Substitutions in a minibinder against an HRDC domain-containing protein

A glutamate, long and negatively charged, stands out in a mostly helical site rich in leucine and alanine. The site belongs to our target, an HRDC domain-containing protein from Candidatus Accumulibacter, and a 63-residue minibinder faces it with two helices.

Target sequence: MPDGLKADQGSARRIDYREVLNEADFAVFAELRSLRKTIADAEGVAQYAEFTNEQLANLVRGRVSTLDALGKIEGVGPARLERYAARFLAVLQPALAAG

Starting binder sequence: MSKSERYELFERIMKEALIEAGAFLLSAIRNGKSEKTIRRYARVFKEFFLQYLEARLKAEENQ

Here is the predicted structure of the unmutated complex.
Amino acid sequence: MPDGLKADQGSARRIDYREVLNEADFAVFAELRSLRKTIADAEGVAQYAEFTNEQLANLVRGRVSTLDALGKIEGVGPARLERYAARFLAVLQPALAAG
Amino acid sequence: MSKSERYELFERIMKEALIEAGAFLLSAIRNGKSEKTIRRYARVFKEFFLQYLEARLKAEENQ
């Protein structure tokens, strides 16, 4: 029996990220989701075409605050880096570096 | 992608990130945000500037 509910279906929409992220990390994750929505609305693209919920959670969990680290996230290639990375890093760096 | 092409991509992206960080910093100063907030944004700007310089130098030196 798999212990991870999120691994069972590959459906990021059914994962409760409050259960897999601590309170501070969930706040950063929520900020990233808000940015994703803002970009999606402004550019007319689907939010998952930018970054999936799982990718956003992995950015926070992995303490991703540099471009090199962002480029190592599974499913994030040069096109997404060029189009979106700067804006997401501008949110990630201050949120994760705050101490 | 080649090492050189990767660093050129990184240079372009970090230049954009630096511009964004600068806009946040400028806005914080103009809107009278706290010293703590302004220093936090300035730290981000510095970090992005250093990443930009690293990418630019590596793209030029093809290391």

That glutamate is the target's Glu82. The binder's first helix lies across it and across target residues Leu67, Asp68, Pro78, Leu81 and Ala86. The second helix meets Thr66, Leu67, Leu89, Ala90, Gln93 and Pro94.

All structures and binding effects here are predicted by computation, and none is an experimental finding. Every substitution is in the binder, and each mutant is made from and compared with the working design, the best one so far.

1. What happens when L9M in the first helix is combined with Y41H in the second? Result: The mutant scores above the starting binder and becomes the working design. Met9 rests against the target's Pro78 and Glu82, just as Leu9 does. Neither Tyr41 nor His41 keeps a lasting hold on the target, and the binder's Val44 loses touch with Gln93. Flexible methionine may settle more easily against the proline ring, but the contacts do not explain the gain, and neither substitution can be credited alone.

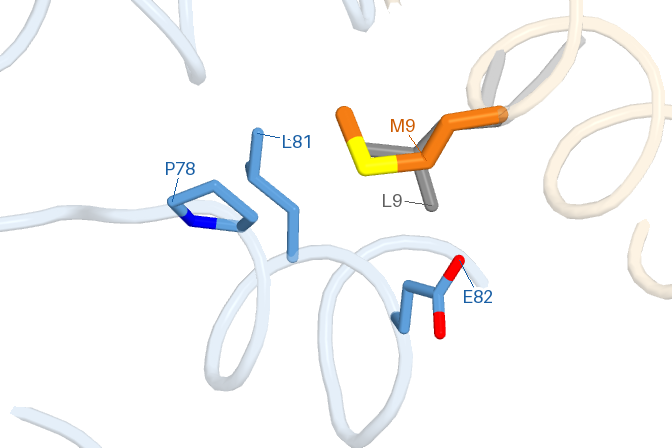
L9M beside target Pro78, Leu81 and Glu82, with the old side chain gray, the new one orange and target residues blue. Only one of the repeated predictions is pictured each time, with dashes for its possible hydrogen bonds; the text goes by what most predictions agree on, which may be fewer bonds.

2. How does R12A, in the first helix, compare? Result: It scores far below the working design. Arg12 forms a salt bridge with the target's Glu82, whereas the Ala12 mutant cannot be placed on the target with confidence. Alanine has neither the reach nor the positive charge of arginine, which suggests that this charge pair helps fix the binder in position.

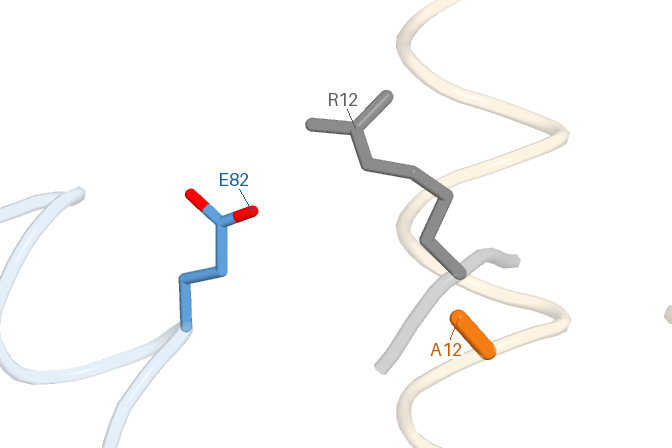
R12A shown with target Glu82.

3. Suppose the second helix takes both E47A and Q51L? Result: The pair scores far below the working design. Glu47 ordinarily lies against the target's Gln93, while Gln51 touches Thr66 and hydrogen-bonds to the backbone of Leu67. The mutant has no reliable predicted placement. Leucine's side chain cannot make that hydrogen bond, and alanine offers Gln93 less surface, so either loss could be responsible.

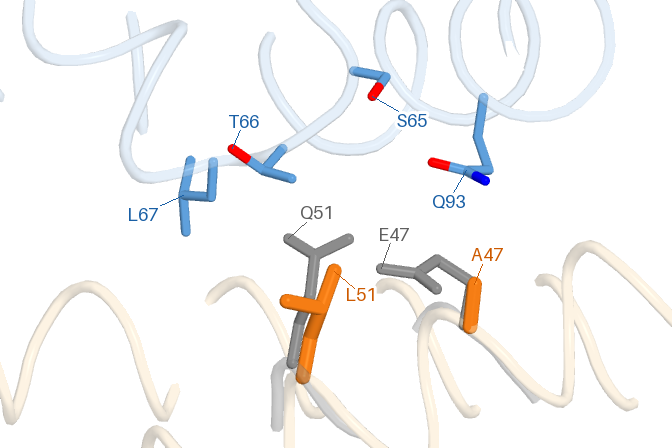
Q51L and E47A laid onto the earlier design's pose, with target Ser65, Thr66, Leu67 and Gln93.

4. What does F48Y, which adds one hydroxyl group in the second helix, do? Result: This mutant scores far below the working design. Phe48 sits against the target's Leu89 and Ala90, and with Tyr48 the binder's position becomes uncertain. Those nonpolar side chains offer a hydroxyl no hydrogen-bond partner, so the likely cost is crowding or burying a polar group on a greasy surface.

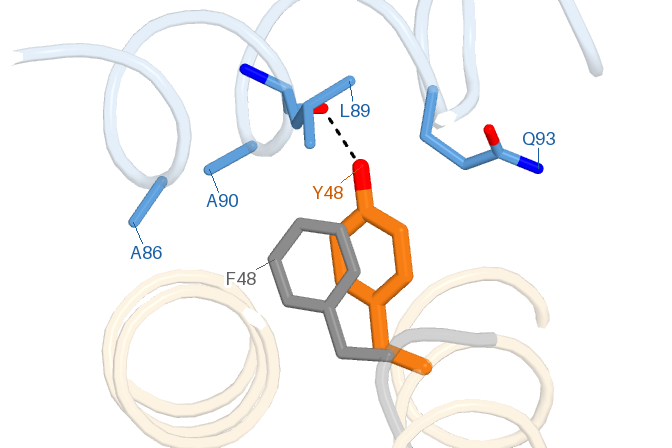
F48Y among target Ala86, Leu89, Ala90 and Gln93.

5. And M1A, in the loop that begins the binder, together with R12Q? Result: Together they score far below the working design. Met1 touches the target's Pro78 in the starting complex, and Arg12 pairs with Glu82, but no dependable arrangement emerges for the mutant. Glutamine is fairly long and polar, yet uncharged. Losing the salt bridge would fit the R12A outcome, although a contribution from M1A cannot be excluded.

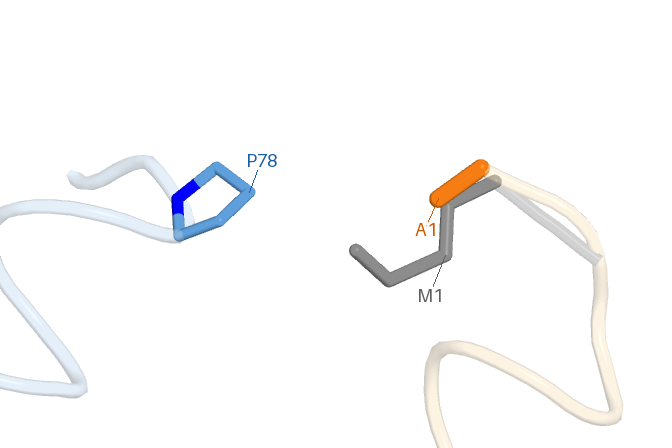
M1A laid onto the earlier design's pose, next to target Pro78.

6. What follows from reversing a charge with E47K? Result: The mutant scores below the working design. Lys47 leans on the target's Gln93 as Glu47 does, and the binder's Val44 regains contact with that residue. However, Gln51 loses its hydrogen bond to the backbone of target Leu67. The second helix may shift a little, giving up a well-aimed polar bond for a less useful touch elsewhere.

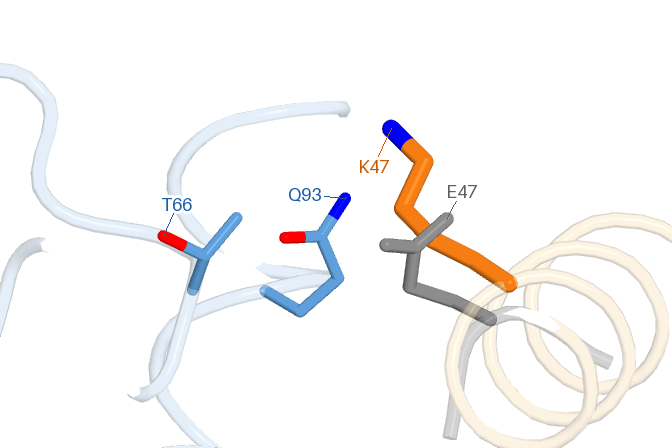
E47K with target Thr66 and Gln93.

7. How does E47K fare alongside M9L, which restores the starting leucine? Result: This combination scores below the working design. The modelled binder no longer has a trustworthy position, so the contacts of Met9 with the target's Pro78 and Glu82, and of Glu47 with Gln93, have no clear counterparts. Since E47K alone keeps a defined placement, Leu9 may add to the uncertainty, but only in this background do we have evidence for that.

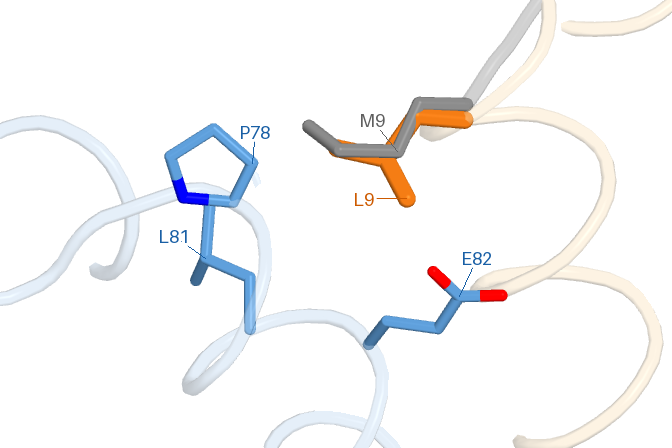
M9L near target Pro78, Leu81 and Glu82.

8. What if F48M exchanges the aromatic ring for a flexible chain? Result: It scores below the working design. Where Phe48 covers the target's Leu89 and Ala90, Met48 lies against Gln93 instead. Methionine is nonpolar and the complex stays defined, but the hydrophobic patch loses this cover. We can infer that shape matters here as well as greasiness, with a broad ring fitting better than a narrow chain.

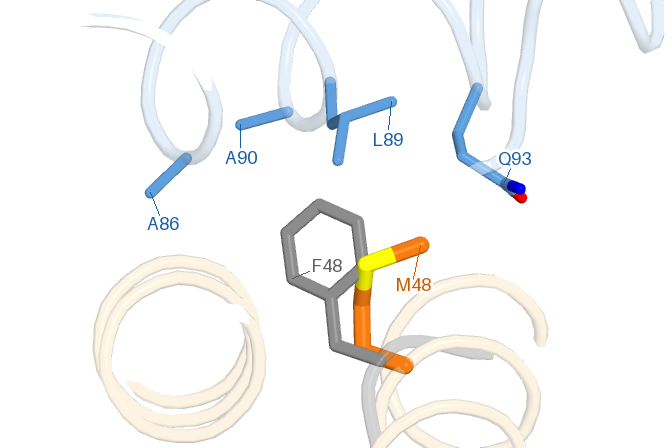
F48M with target Ala86, Leu89, Ala90 and Gln93.

9. Where do M9Q and A17P, both in the first helix, leave the binder? Result: They leave it scoring far below the working design. Met9 ordinarily meets the target's Pro78 and Glu82, and Ala17 nestles against Ala86, whereas the mutant's position is unresolved. Proline lacks the backbone NH that a helix needs and may kink it, while glutamine brings a polar amide up to Pro78. Either could do harm.

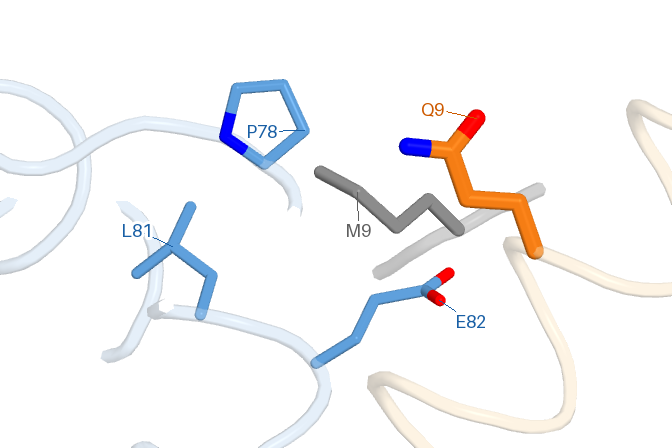
M9Q laid onto the earlier design's pose, with target Pro78, Leu81 and Glu82.

10. What comes of R43K, one positive residue for another in the second helix? Result: The mutant scores about level with the working design, which is retained. Arg43 has no persistent partner on the target, and Lys43 only grazes Ala97. A position at the rim of the interface probably has little to gain or lose when its charge is preserved.

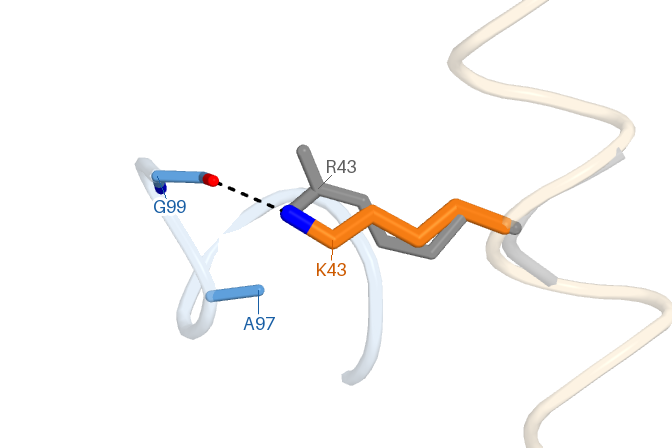
R43K beside target Ala97 and Gly99.

11. How does a different ring behave in F48H? Result: The histidine mutant scores far below the working design. The contact of Phe48 with the target's Leu89 and Ala90 gives way to a complex that cannot be modelled with confidence. Histidine is flat but smaller, and it carries polar nitrogens. Taken with tyrosine and methionine, it suggests that this patch prefers a side chain both broad and wholly nonpolar.

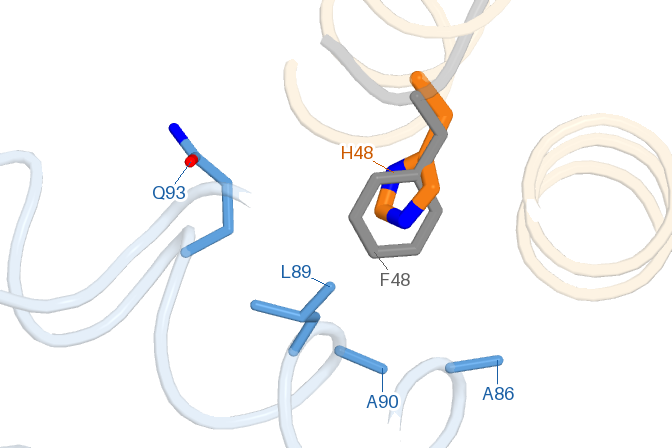
F48H laid onto the earlier design's pose, among target Ala86, Leu89, Ala90 and Gln93.

12. What about M14F paired with A17P? Result: The double mutant scores far below the working design. Met14 normally touches the target's Leu67 and Ala17 touches Ala86, but the mutant finds no convincing placement. A rigid phenyl ring might crowd Leu67, and proline might distort the helix. Both mutants containing Pro17 fare badly, which casts suspicion on it, though neither tests it alone.

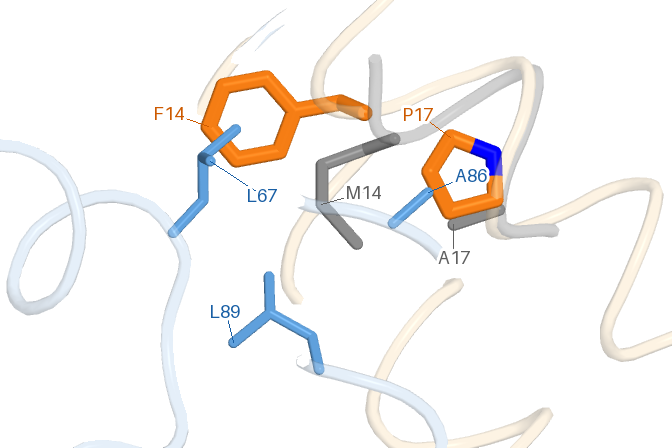
M14F and A17P laid onto the earlier design's pose, with target Leu67, Ala86 and Leu89.

13. What happens when two neighbors change, as in M9V and F10N? Result: The mutant scores far below the working design. Met9 reaches the target's Pro78 and Glu82, and Phe10 spreads over Leu67 and Asp68; after the substitutions, the binding arrangement is in doubt. Both replacements are shorter and less suited to a helix, and asparagine is polar too. Lost nonpolar surface is a plausible cause, but we cannot divide the effect between them.

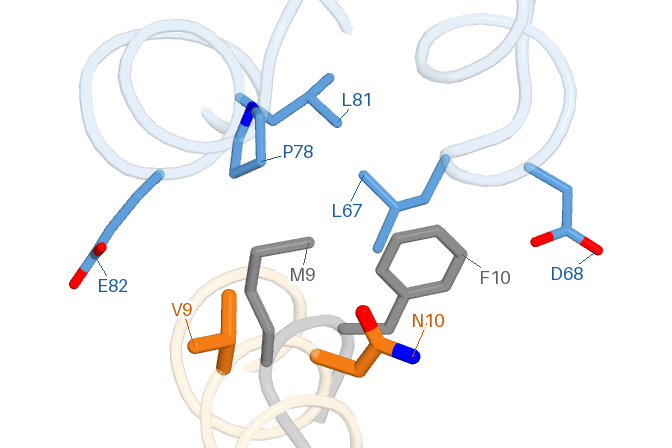
F10N and M9V with target Leu67, Asp68, Pro78, Leu81 and Glu82.

14. What is the effect of R12D? Result: Aspartate here scores far below the working design. The salt bridge from Arg12 to the target's Glu82 is no longer possible, and the prediction settles on no clear complex. Two negative groups might repel, but neutral alanine also fares very poorly. The simplest reading of all the mutants at this position is that Glu82 needs a positive partner.

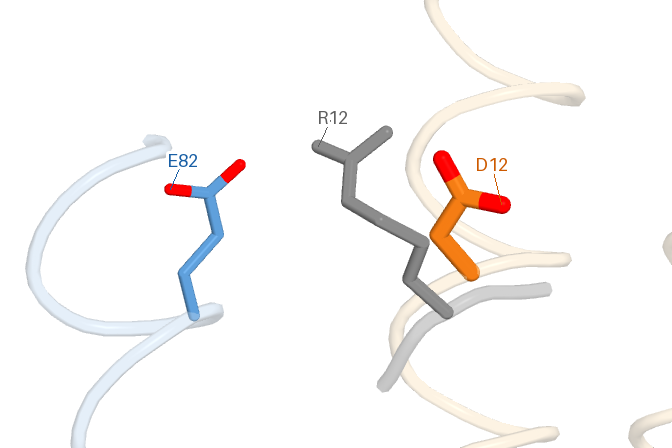
R12D shown with target Glu82.

15. How does E20L, farther along the first helix, compare? Result: It scores far above the working design and takes its place. Glu20 makes no consistent contact, whereas Leu20 lies against the target's Ala86 and Arg87. The binder's Ile13 also gains Ala85, while Glu16 and Val44 renew their contacts with Ala86 and Gln93, respectively. Leucine probably extends the hydrophobic face over the alanine and the hydrocarbon stem of the arginine. A nearby positive residue, then, does not necessarily call for an acid.

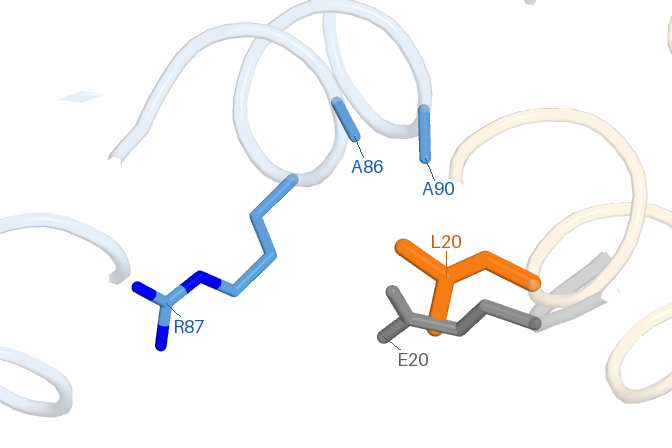
E20L with target Ala86, Arg87 and Ala90.

16. What does V44A do in the second helix? Result: This mutant scores above the working design, so Ala44 is carried forward along with Met9, Leu20 and His41. Val44 touches the target's Gln93 and Pro94, and Ala44 keeps only Gln93. In exchange, the binder's Phe24 reaches Ala90 and His41 reaches Pro94. The smaller side chain may let the surfaces draw closer, and alanine also suits a helix better than valine does.

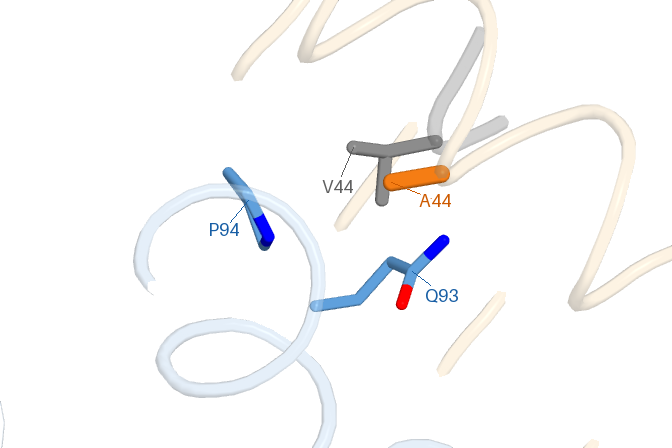
V44A beside target Gln93 and Pro94.

17. Suppose F48I is combined with Q51N? Result: The two together score far below the working design. Phe48 here contacts the target's Leu89, Ala90 and Gln93, while Gln51 meets Thr66 and hydrogen-bonds to the Leu67 backbone. The mutant's placement is unreliable. Isoleucine lacks the broad ring, and asparagine, one carbon shorter than glutamine, may not reach the backbone. Their separate effects remain unknown.

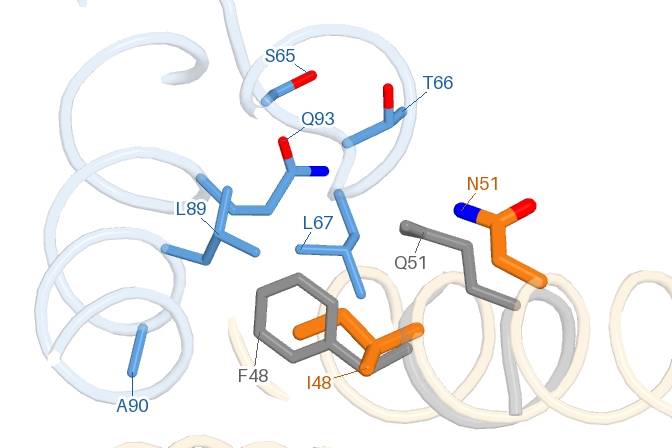
F48I and Q51N laid onto the earlier design's pose, with target Ser65, Thr66, Leu67, Leu89, Ala90 and Gln93.

18. What follows from E16V in the first helix? Result: It scores far below the working design. Glu16 rests against the target's Ala86, but the Val16 mutant has no well-supported position. That modest contact does not explain so large a drop. Valine branches close to the backbone and may weaken the helix or fit poorly, so adding a nonpolar residue is no general recipe.

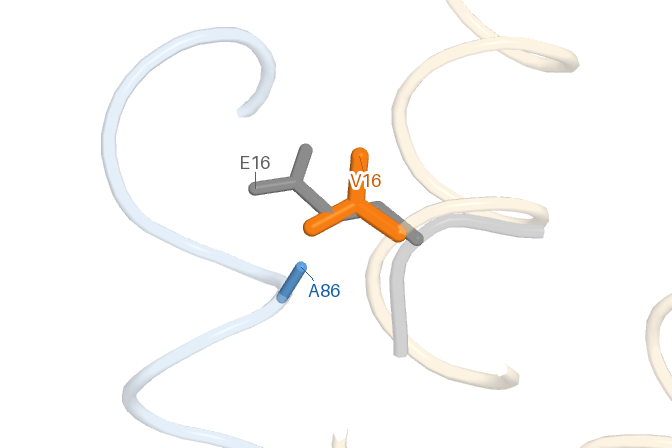
E16V next to target Ala86.

The best design overall is mutant 16, carrying L9M, E20L, Y41H and V44A. It scores far above the starting binder, and its interface is predicted with confidence.

Final binder sequence: MSKSERYEMFERIMKEALILAGAFLLSAIRNGKSEKTIRRHARAFKEFFLQYLEARLKAEENQ

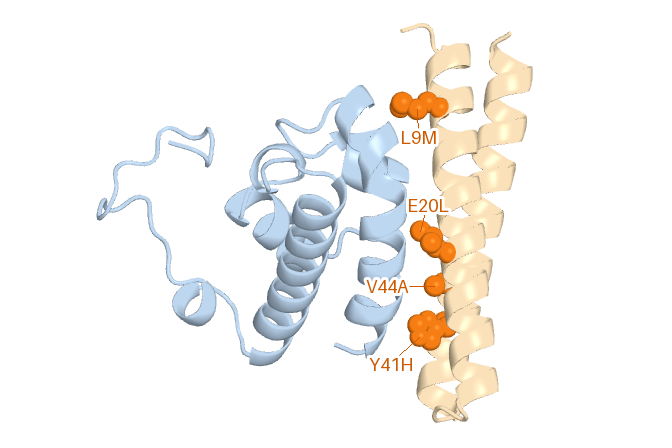
The whole final complex, with the target pale blue, the binder pale orange and side chains that differ from the start as orange spheres.

So what does this target want from a binder? The predictions favor a largely nonpolar face held by well-placed polar bonds. On the binder's first helix, Arg12 supplies a long, positive partner for target Glu82. Met9 covers Pro78, Phe10 and Met14 cover Leu67, and Ile13 spans Leu67, Leu81, Glu82, Ala85 and Ala86, although these binder residues are not tested singly. Glu16 and the small Ala17 sit against Ala86. Leucine at position 20, the largest gain, extends the face over Ala86, Arg87 and Ala90, with Phe24 also meeting Ala90.

On the second helix, the predictions favor phenylalanine at 48 against the target's Leu89, Ala90 and Gln93, and a small residue at 44 beside Gln93. Gln51 has the length and polarity to bond with the Leu67 backbone. At the edge, Arg40 meets Ala98 and His41 meets Pro94, while position 43 accepts arginine or lysine.

The predictions disfavor removing the positive charge at 12, putting a polar ring or a narrow chain at 48, and placing valine at 16 or lysine at 47. With less certainty, because the evidence comes from paired substitutions, they also argue against proline at 17, a small polar residue at 10, and shortening Gln51 or taking away its amide.